# Reading an antibody interface on a ferredoxin domain

A histidine on a short helical stretch marks this site, with a serine and a valine nearby. The target is a (2Fe-2S) ferredoxin domain-containing protein from Anaerotruncus, and the binder is an antibody Fv. All structures and binding changes here are computational predictions, not observations.

Target sequence: MKVLICIGSACHVNGSYRVRERFAELVRQNHLEDRVQLGSSICLGHCDQGVSIQVDGRLITGVTPENAESVFENHILKEAG

Starting design: VH: QVQLQQSGPEDVKPGASVKISCKASGYSITSSHAVWNWVKQSPGKGLEWLAHILVSGVSYYNPSLKSRATLTVDKSSSTVYLELRSLTSEDSSVYYCARGDSSTDVRGMDYWGQGTTVTVSS VL: DIVMTQTPSSLPVSLGDQASISCRSSQSVVFDEDNTFLEWYLQKPGQSPKLLIYKASNRFSGVPDRFSGSGSGTDFTLKISRVEAEDLGIYYCFQLLEDPFTFGAGTKLELK

In silico complex, binder last:
């Protein structure tokens, strides 16, 4: 599973680094290092509405540091696990 | 071509407020990729990043501003503003606006205004 | 806050010299293996700063290839292979990984 986190300037302002850090921690806590690859991409769109991410090519918008755990559980953990 | 034009110099007394404008041309200020930054430079000293704002209003301020600053965006005039309140002599500096836009690659501040000199004297 | 430490504070050179400027961050400025949020700026006298290098090693548009950036993690270097008169000014490193974003104190490149 490949998870791309938008690193465009606007997504960075919306907290993309904090989202990435939270996802990395959750990957480690759930022992998913061999199944989930975290990467970055630029210009995923919808940068004004929060952090945009891609999970195996599927776009998820409105991600924030505050909802990152819920997004991980619903879209990454359940599908990887 | 992108140009950032700042308002002219300000001479003010301690305790006053100033509002510096930064007008963008050659670029849509409503772009969801753009970040508008403000940077301070004291005479003969280095650069200090102050704050940034998105068109959406999402913003972050350097704690060094001690809650004395407000950034706003006026879409209709393509202008970003920095308001500084409760000025002291330590606020005497040149203030730059600068744009970050990373639609193709990550870059911090690729276009800068000419700077606005603020002098606070009693 | 991430503290950026530049050395030297002043670097006297002759035209044609190689110059090397160091920047050390108090913690990692790496987003991931492909993205390091470290930049270099040049400010010439009487001018606004200009972006030279982004992502530690990428030259910005129009920047001559005599400028090169390198390093990773917390230790970064800007090199100028042959200094020209137009290269004189103050160089700043800048991290934009974590708020507040921070500059180094600057390195003045000046003639001997």

Numbering runs sequentially along each chain. Each design is built on and compared with the baseline, the best design so far.

## Around target S9, I7 and V13

Heavy-chain G100 in CDR-H3 grazes target S9, and light-chain V30 in CDR-L1 grazes target Y17. What does heavy-chain G100P/light-chain V30L do?

Prediction: The pair is advantageous and becomes the baseline. Both contacts stay marginal, while heavy-chain S102 loses its hydrogen bonds to target S9 and its packing on G8. The contacts do not explain the gain. Proline may stiffen the loop, but neither mutation can be credited alone.

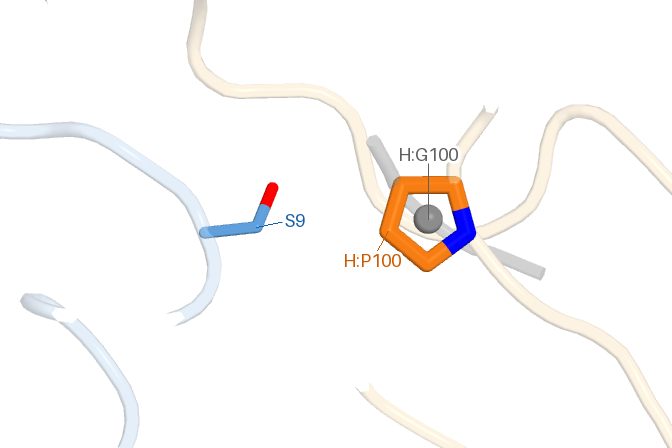
Heavy-chain G100P beside target S9, with the old side chain gray, the new one orange and target residues blue. Throughout, dashed lines are the polar contacts of just the one model drawn; a bond that most other predictions lack is treated as absent in the text.

Light-chain N35 in CDR-L1 packs against target I7 and hydrogen-bonds to S40. How does N35L fare?

Prediction: Leucine is tolerated, leaving the baseline unchanged. It keeps the I7 contact without the hydrogen bond, and heavy-chain H33 now meets target D48. That bond appears dispensable when a similarly sized side chain fills the space.

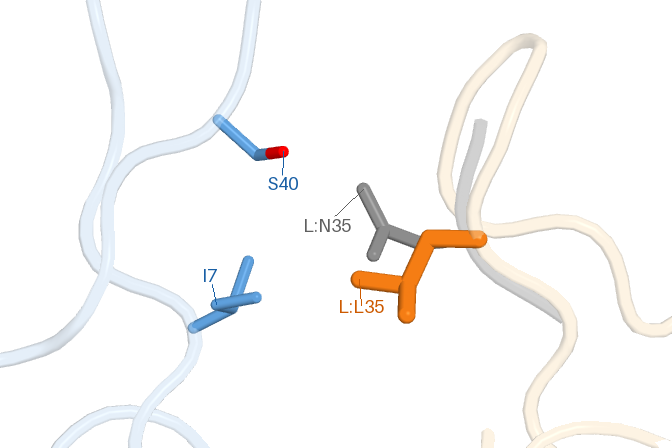
Light-chain N35L with target I7 and S40.

Heavy-chain H52 in CDR-H2 rests against target V13. What follows from H52W?

Prediction: This mutation is damaging. Tryptophan still packs on V13, light-chain F101 joins it, and light-chain E98 gains a salt bridge to target R18. These additions do not account for the loss, though the larger ring may fit less comfortably.

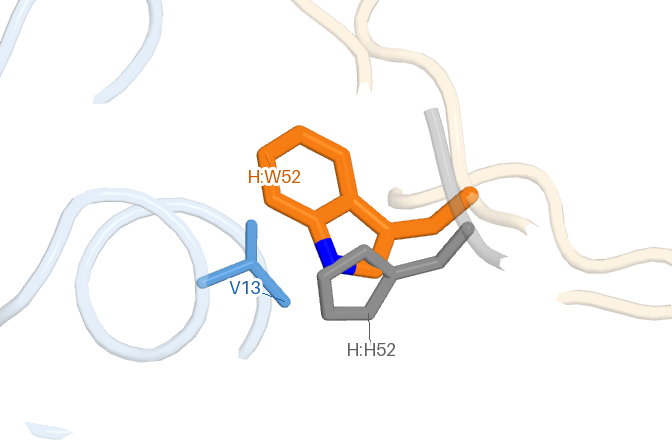
Heavy-chain H52W with target V13.

## CDR-L1 and its surroundings

Light-chain F31 lies against target I7, S16, Y17 and R20, and its backbone hydrogen-bonds to R20. What happens with F31L?

Prediction: Leucine is severely damaging, and no reliable binding pose emerges. A broad, flat ring probably spans these residues in a way that a smaller, branched side chain cannot.

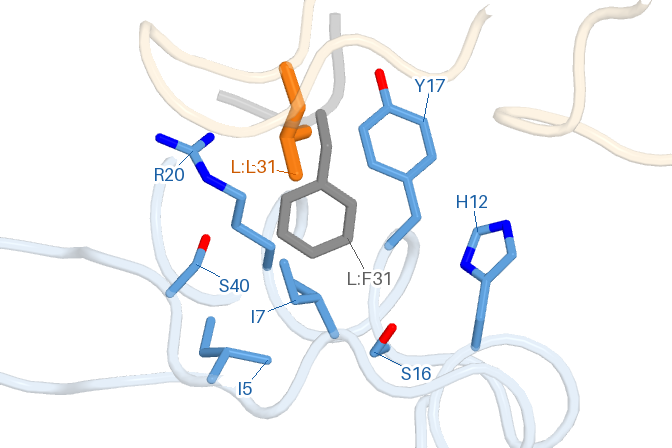
Light-chain F31L, overlaid on the baseline pose, with target I7, S16, Y17, R20 and neighbors.

Light-chain D32 packs against target R20 and hydrogen-bonds to S40. What is the effect of D32G?

Prediction: The mutation is highly damaging, leaving the pose uncertain. Glycine has no side chain to accept a hydrogen bond or complement the nearby arginine, which may explain the loss.

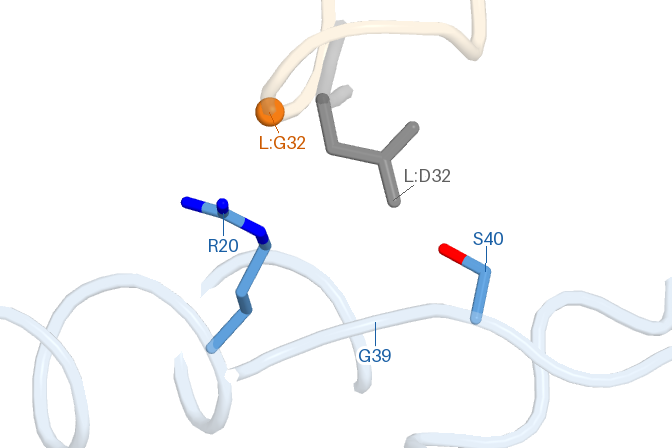
Light-chain D32G, overlaid on the baseline pose, with target R20, G39 and S40.

Light-chain N35 still contacts target I7 and S40. How does N35Y compare?

Prediction: Tyrosine is strongly damaging, with no dependable pose. Since leucine is tolerated without the hydrogen bond, excess bulk is the likelier cause.

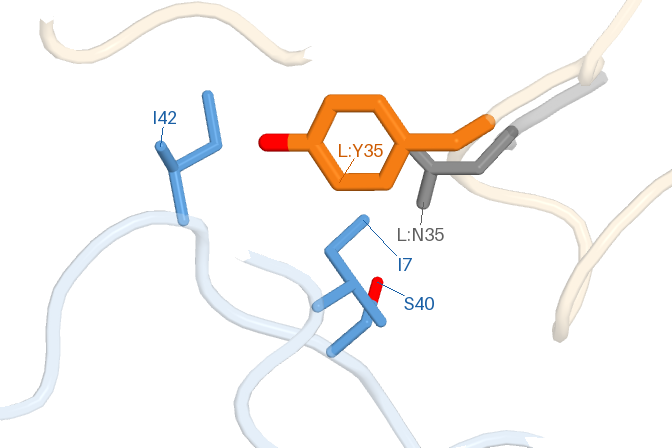
Light-chain N35Y with target I7, S40 and I42.

Light-chain F37 packs against target H12. What does F37W do?

Prediction: The swap is very damaging, and the model cannot place the binder with confidence. Both side chains are aromatic, so the space beside H12 may simply be too tight for a double ring.

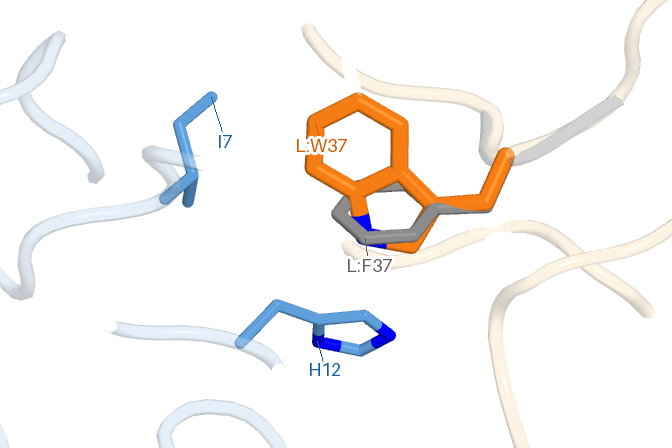
Light-chain F37W, overlaid on the baseline pose, with target I7 and H12.

Heavy-chain S56 in CDR-H2 only brushes target D48, while light-chain D32 engages target R20 and S40. What comes of heavy-chain S56G/light-chain D32A?

Prediction: Together they are severely damaging, with no settled pose. Losing the aspartate would fit the D32G result, although a contribution from S56G cannot be excluded.

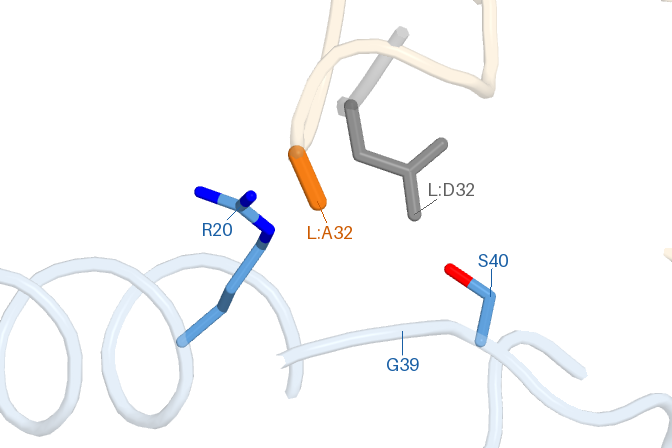
Light-chain D32A, overlaid on the baseline pose, with target R20, G39 and S40.

## CDR-L3 and the target's H12 and Y17

Light-chain E98 lies against target Y17. How does E98W fare?

Prediction: Tryptophan is highly damaging and yields no trustworthy pose. Although aromatic rings can stack, this position may lack room for one, or may need a flexible, polar side chain.

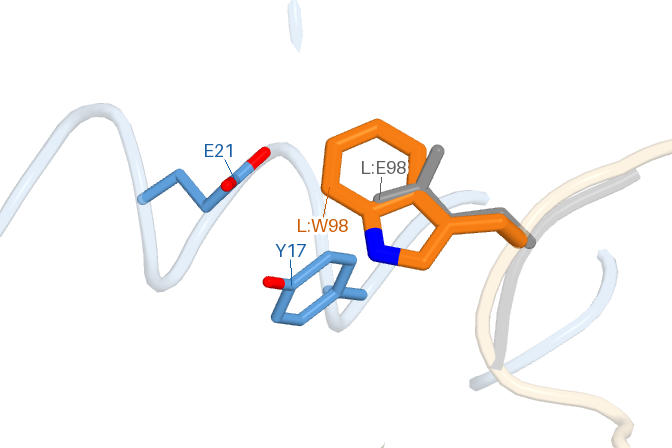
Light-chain E98W, overlaid on the baseline pose, with target Y17 and E21.

Heavy-chain P100 grazes target S9. Light-chain L97 packs on target Y17 and hydrogen-bonds to H12 through its backbone. What follows from heavy-chain P100Y/light-chain L97S?

Prediction: A strongly damaging result follows, with the pose unresolved. Serine offers less nonpolar surface to Y17, and tyrosine could crowd or reshape CDR-H3. Either or both may be responsible.

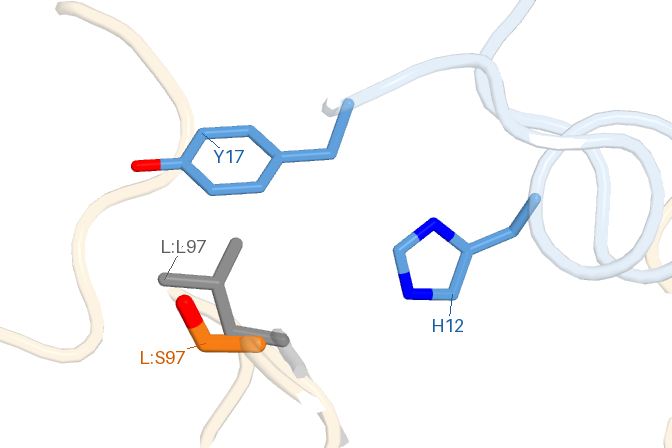
Light-chain L97S, overlaid on the baseline pose, with target H12 and Y17.

Light-chain F101 makes only slight contact with target H12 in the baseline. What happens with F101W?

Prediction: This mutation is advantageous and joins the baseline. Tryptophan packs on target V13, and heavy-chain T104 gains contact with target I42. The larger ring probably reaches nonpolar surface that phenylalanine leaves uncovered.

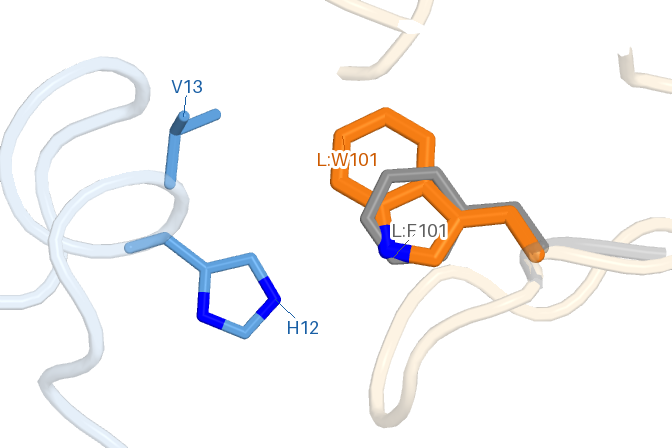
Light-chain F101W with target H12 and V13.

## The heavy-chain loops

Heavy-chain S103 in CDR-H3 has no consistent target contact. What does S103R do?

Prediction: Arginine is tolerated, and the baseline stands. It packs against target C43, while heavy-chain T104 loses target I42. One contact may simply offset the other.

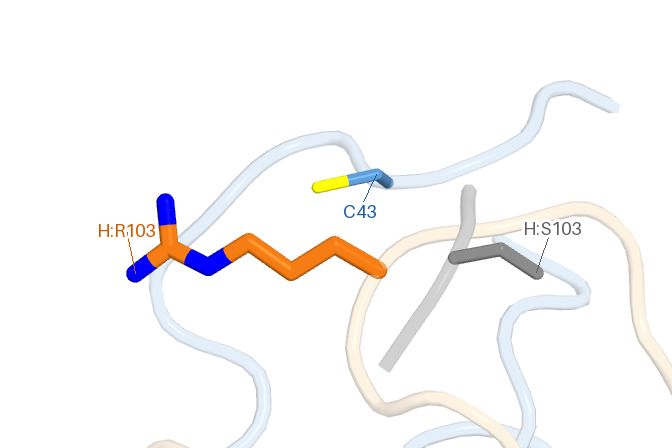
Heavy-chain S103R with target C43.

Heavy-chain V58 in CDR-H2 skims target V13 and N14, and heavy-chain P100 grazes target S9. How does V58T/P100V fare?

Prediction: The combination is severely damaging. T58 stays peripheral, while V100 and heavy-chain S102 pack on S9. Heavy-chain R107 trades its backbone hydrogen bond to S9 for packing on target I7, heavy-chain T104 loses target I42, and light-chain L97 gains a backbone hydrogen bond to target H12. Removing proline may unsettle CDR-H3, but the threonine's share is unknown.

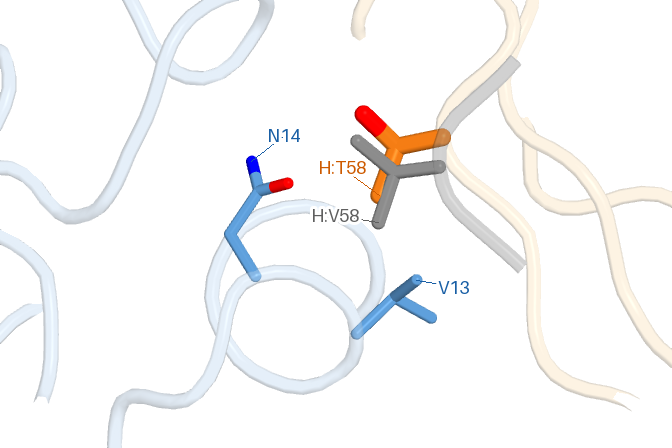
Heavy-chain V58T with target V13 and N14.

Heavy-chain R107 in CDR-H3 hydrogen-bonds to target S9 through its backbone. What is the effect of R107I?

Prediction: The change is tolerated but not carried forward. Isoleucine packs on S9 in place of the hydrogen bond, and heavy-chain T104 loses target I42. The positive charge seems unnecessary here.

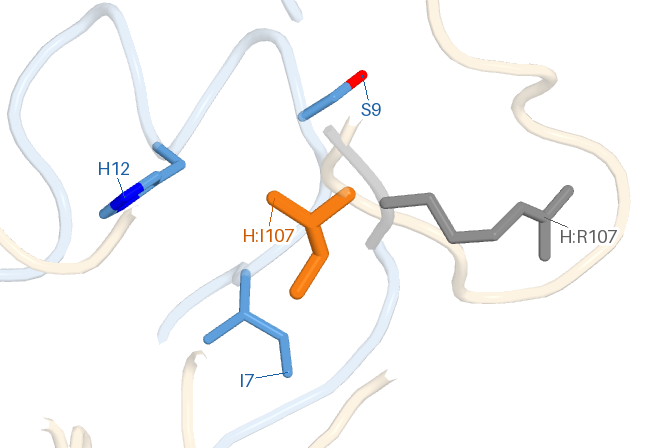
Heavy-chain R107I with target I7, S9 and H12.

Heavy-chain D105 in CDR-H3 packs against target I42. What follows from D105S?

Prediction: Serine is advantageous, giving a new baseline. Heavy-chain S105 and S103 form backbone-to-backbone hydrogen bonds with target S9, and the backbone of heavy-chain S102 also bonds to it. Heavy-chain H33 gains target D48, while heavy-chain T104 loses target I42 and heavy-chain R107 loses its bond to S9. A small, neutral residue probably lets the loop settle around S9 and avoids holding a charge against nonpolar I42.

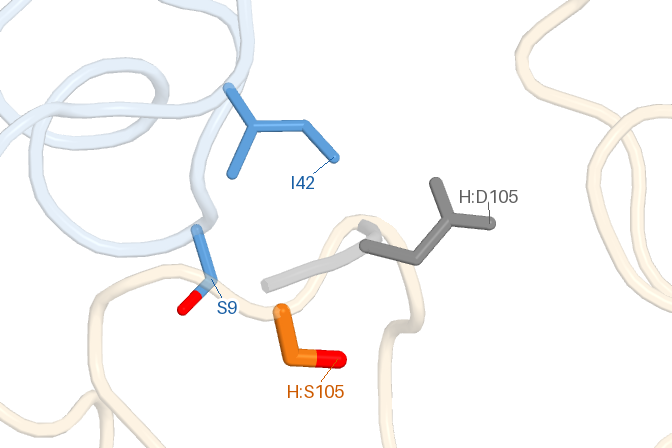
Heavy-chain D105S with target S9 and I42.

## The whole interface

The best design carries heavy-chain G100P/D105S and light-chain V30L/F101W. It is predicted to bind far better than the start, with a confidently modelled interface.

Final design: VH: QVQLQQSGPEDVKPGASVKISCKASGYSITSSHAVWNWVKQSPGKGLEWLAHILVSGVSYYNPSLKSRATLTVDKSSSTVYLELRSLTSEDSSVYYCARPDSSTSVRGMDYWGQGTTVTVSS VL: DIVMTQTPSSLPVSLGDQASISCRSSQSVLFDEDNTFLEWYLQKPGQSPKLLIYKASNRFSGVPDRFSGSGSGTDFTLKISRVEAEDLGIYYCFQLLEDPWTFGAGTKLELK

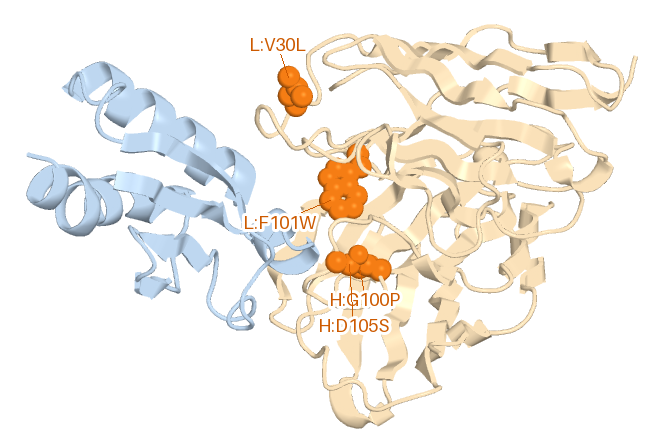
The final complex, with the target pale blue, the binder pale orange and side chains that differ from the start as orange spheres.

On the light chain, the predictions favor F31 across target I7, S16, Y17 and R20, with acidic D32 beside target R20 and S40. Light-chain position 35 suits a medium-sized side chain, polar or not. Target H12 is held by light-chain F37 and the backbones of L96 and L97, while light-chain L97 and E98 cover target Y17. Target V13 favors tryptophan at light-chain 101, alongside heavy-chain V35, H52 and L54.

In the heavy chain, the predictions favor a small, neutral residue at 105, with the CDR-H3 backbone bonding to target S9. Heavy-chain P100 is worth keeping, though it is only ever changed in pairs, whereas heavy-chain 103 and 107 each accept a very different side chain. The changes to avoid are shrinking light-chain F31, removing the side chain of light-chain D32, and introducing larger rings at light-chain 35, 37 and 98 or heavy-chain 52.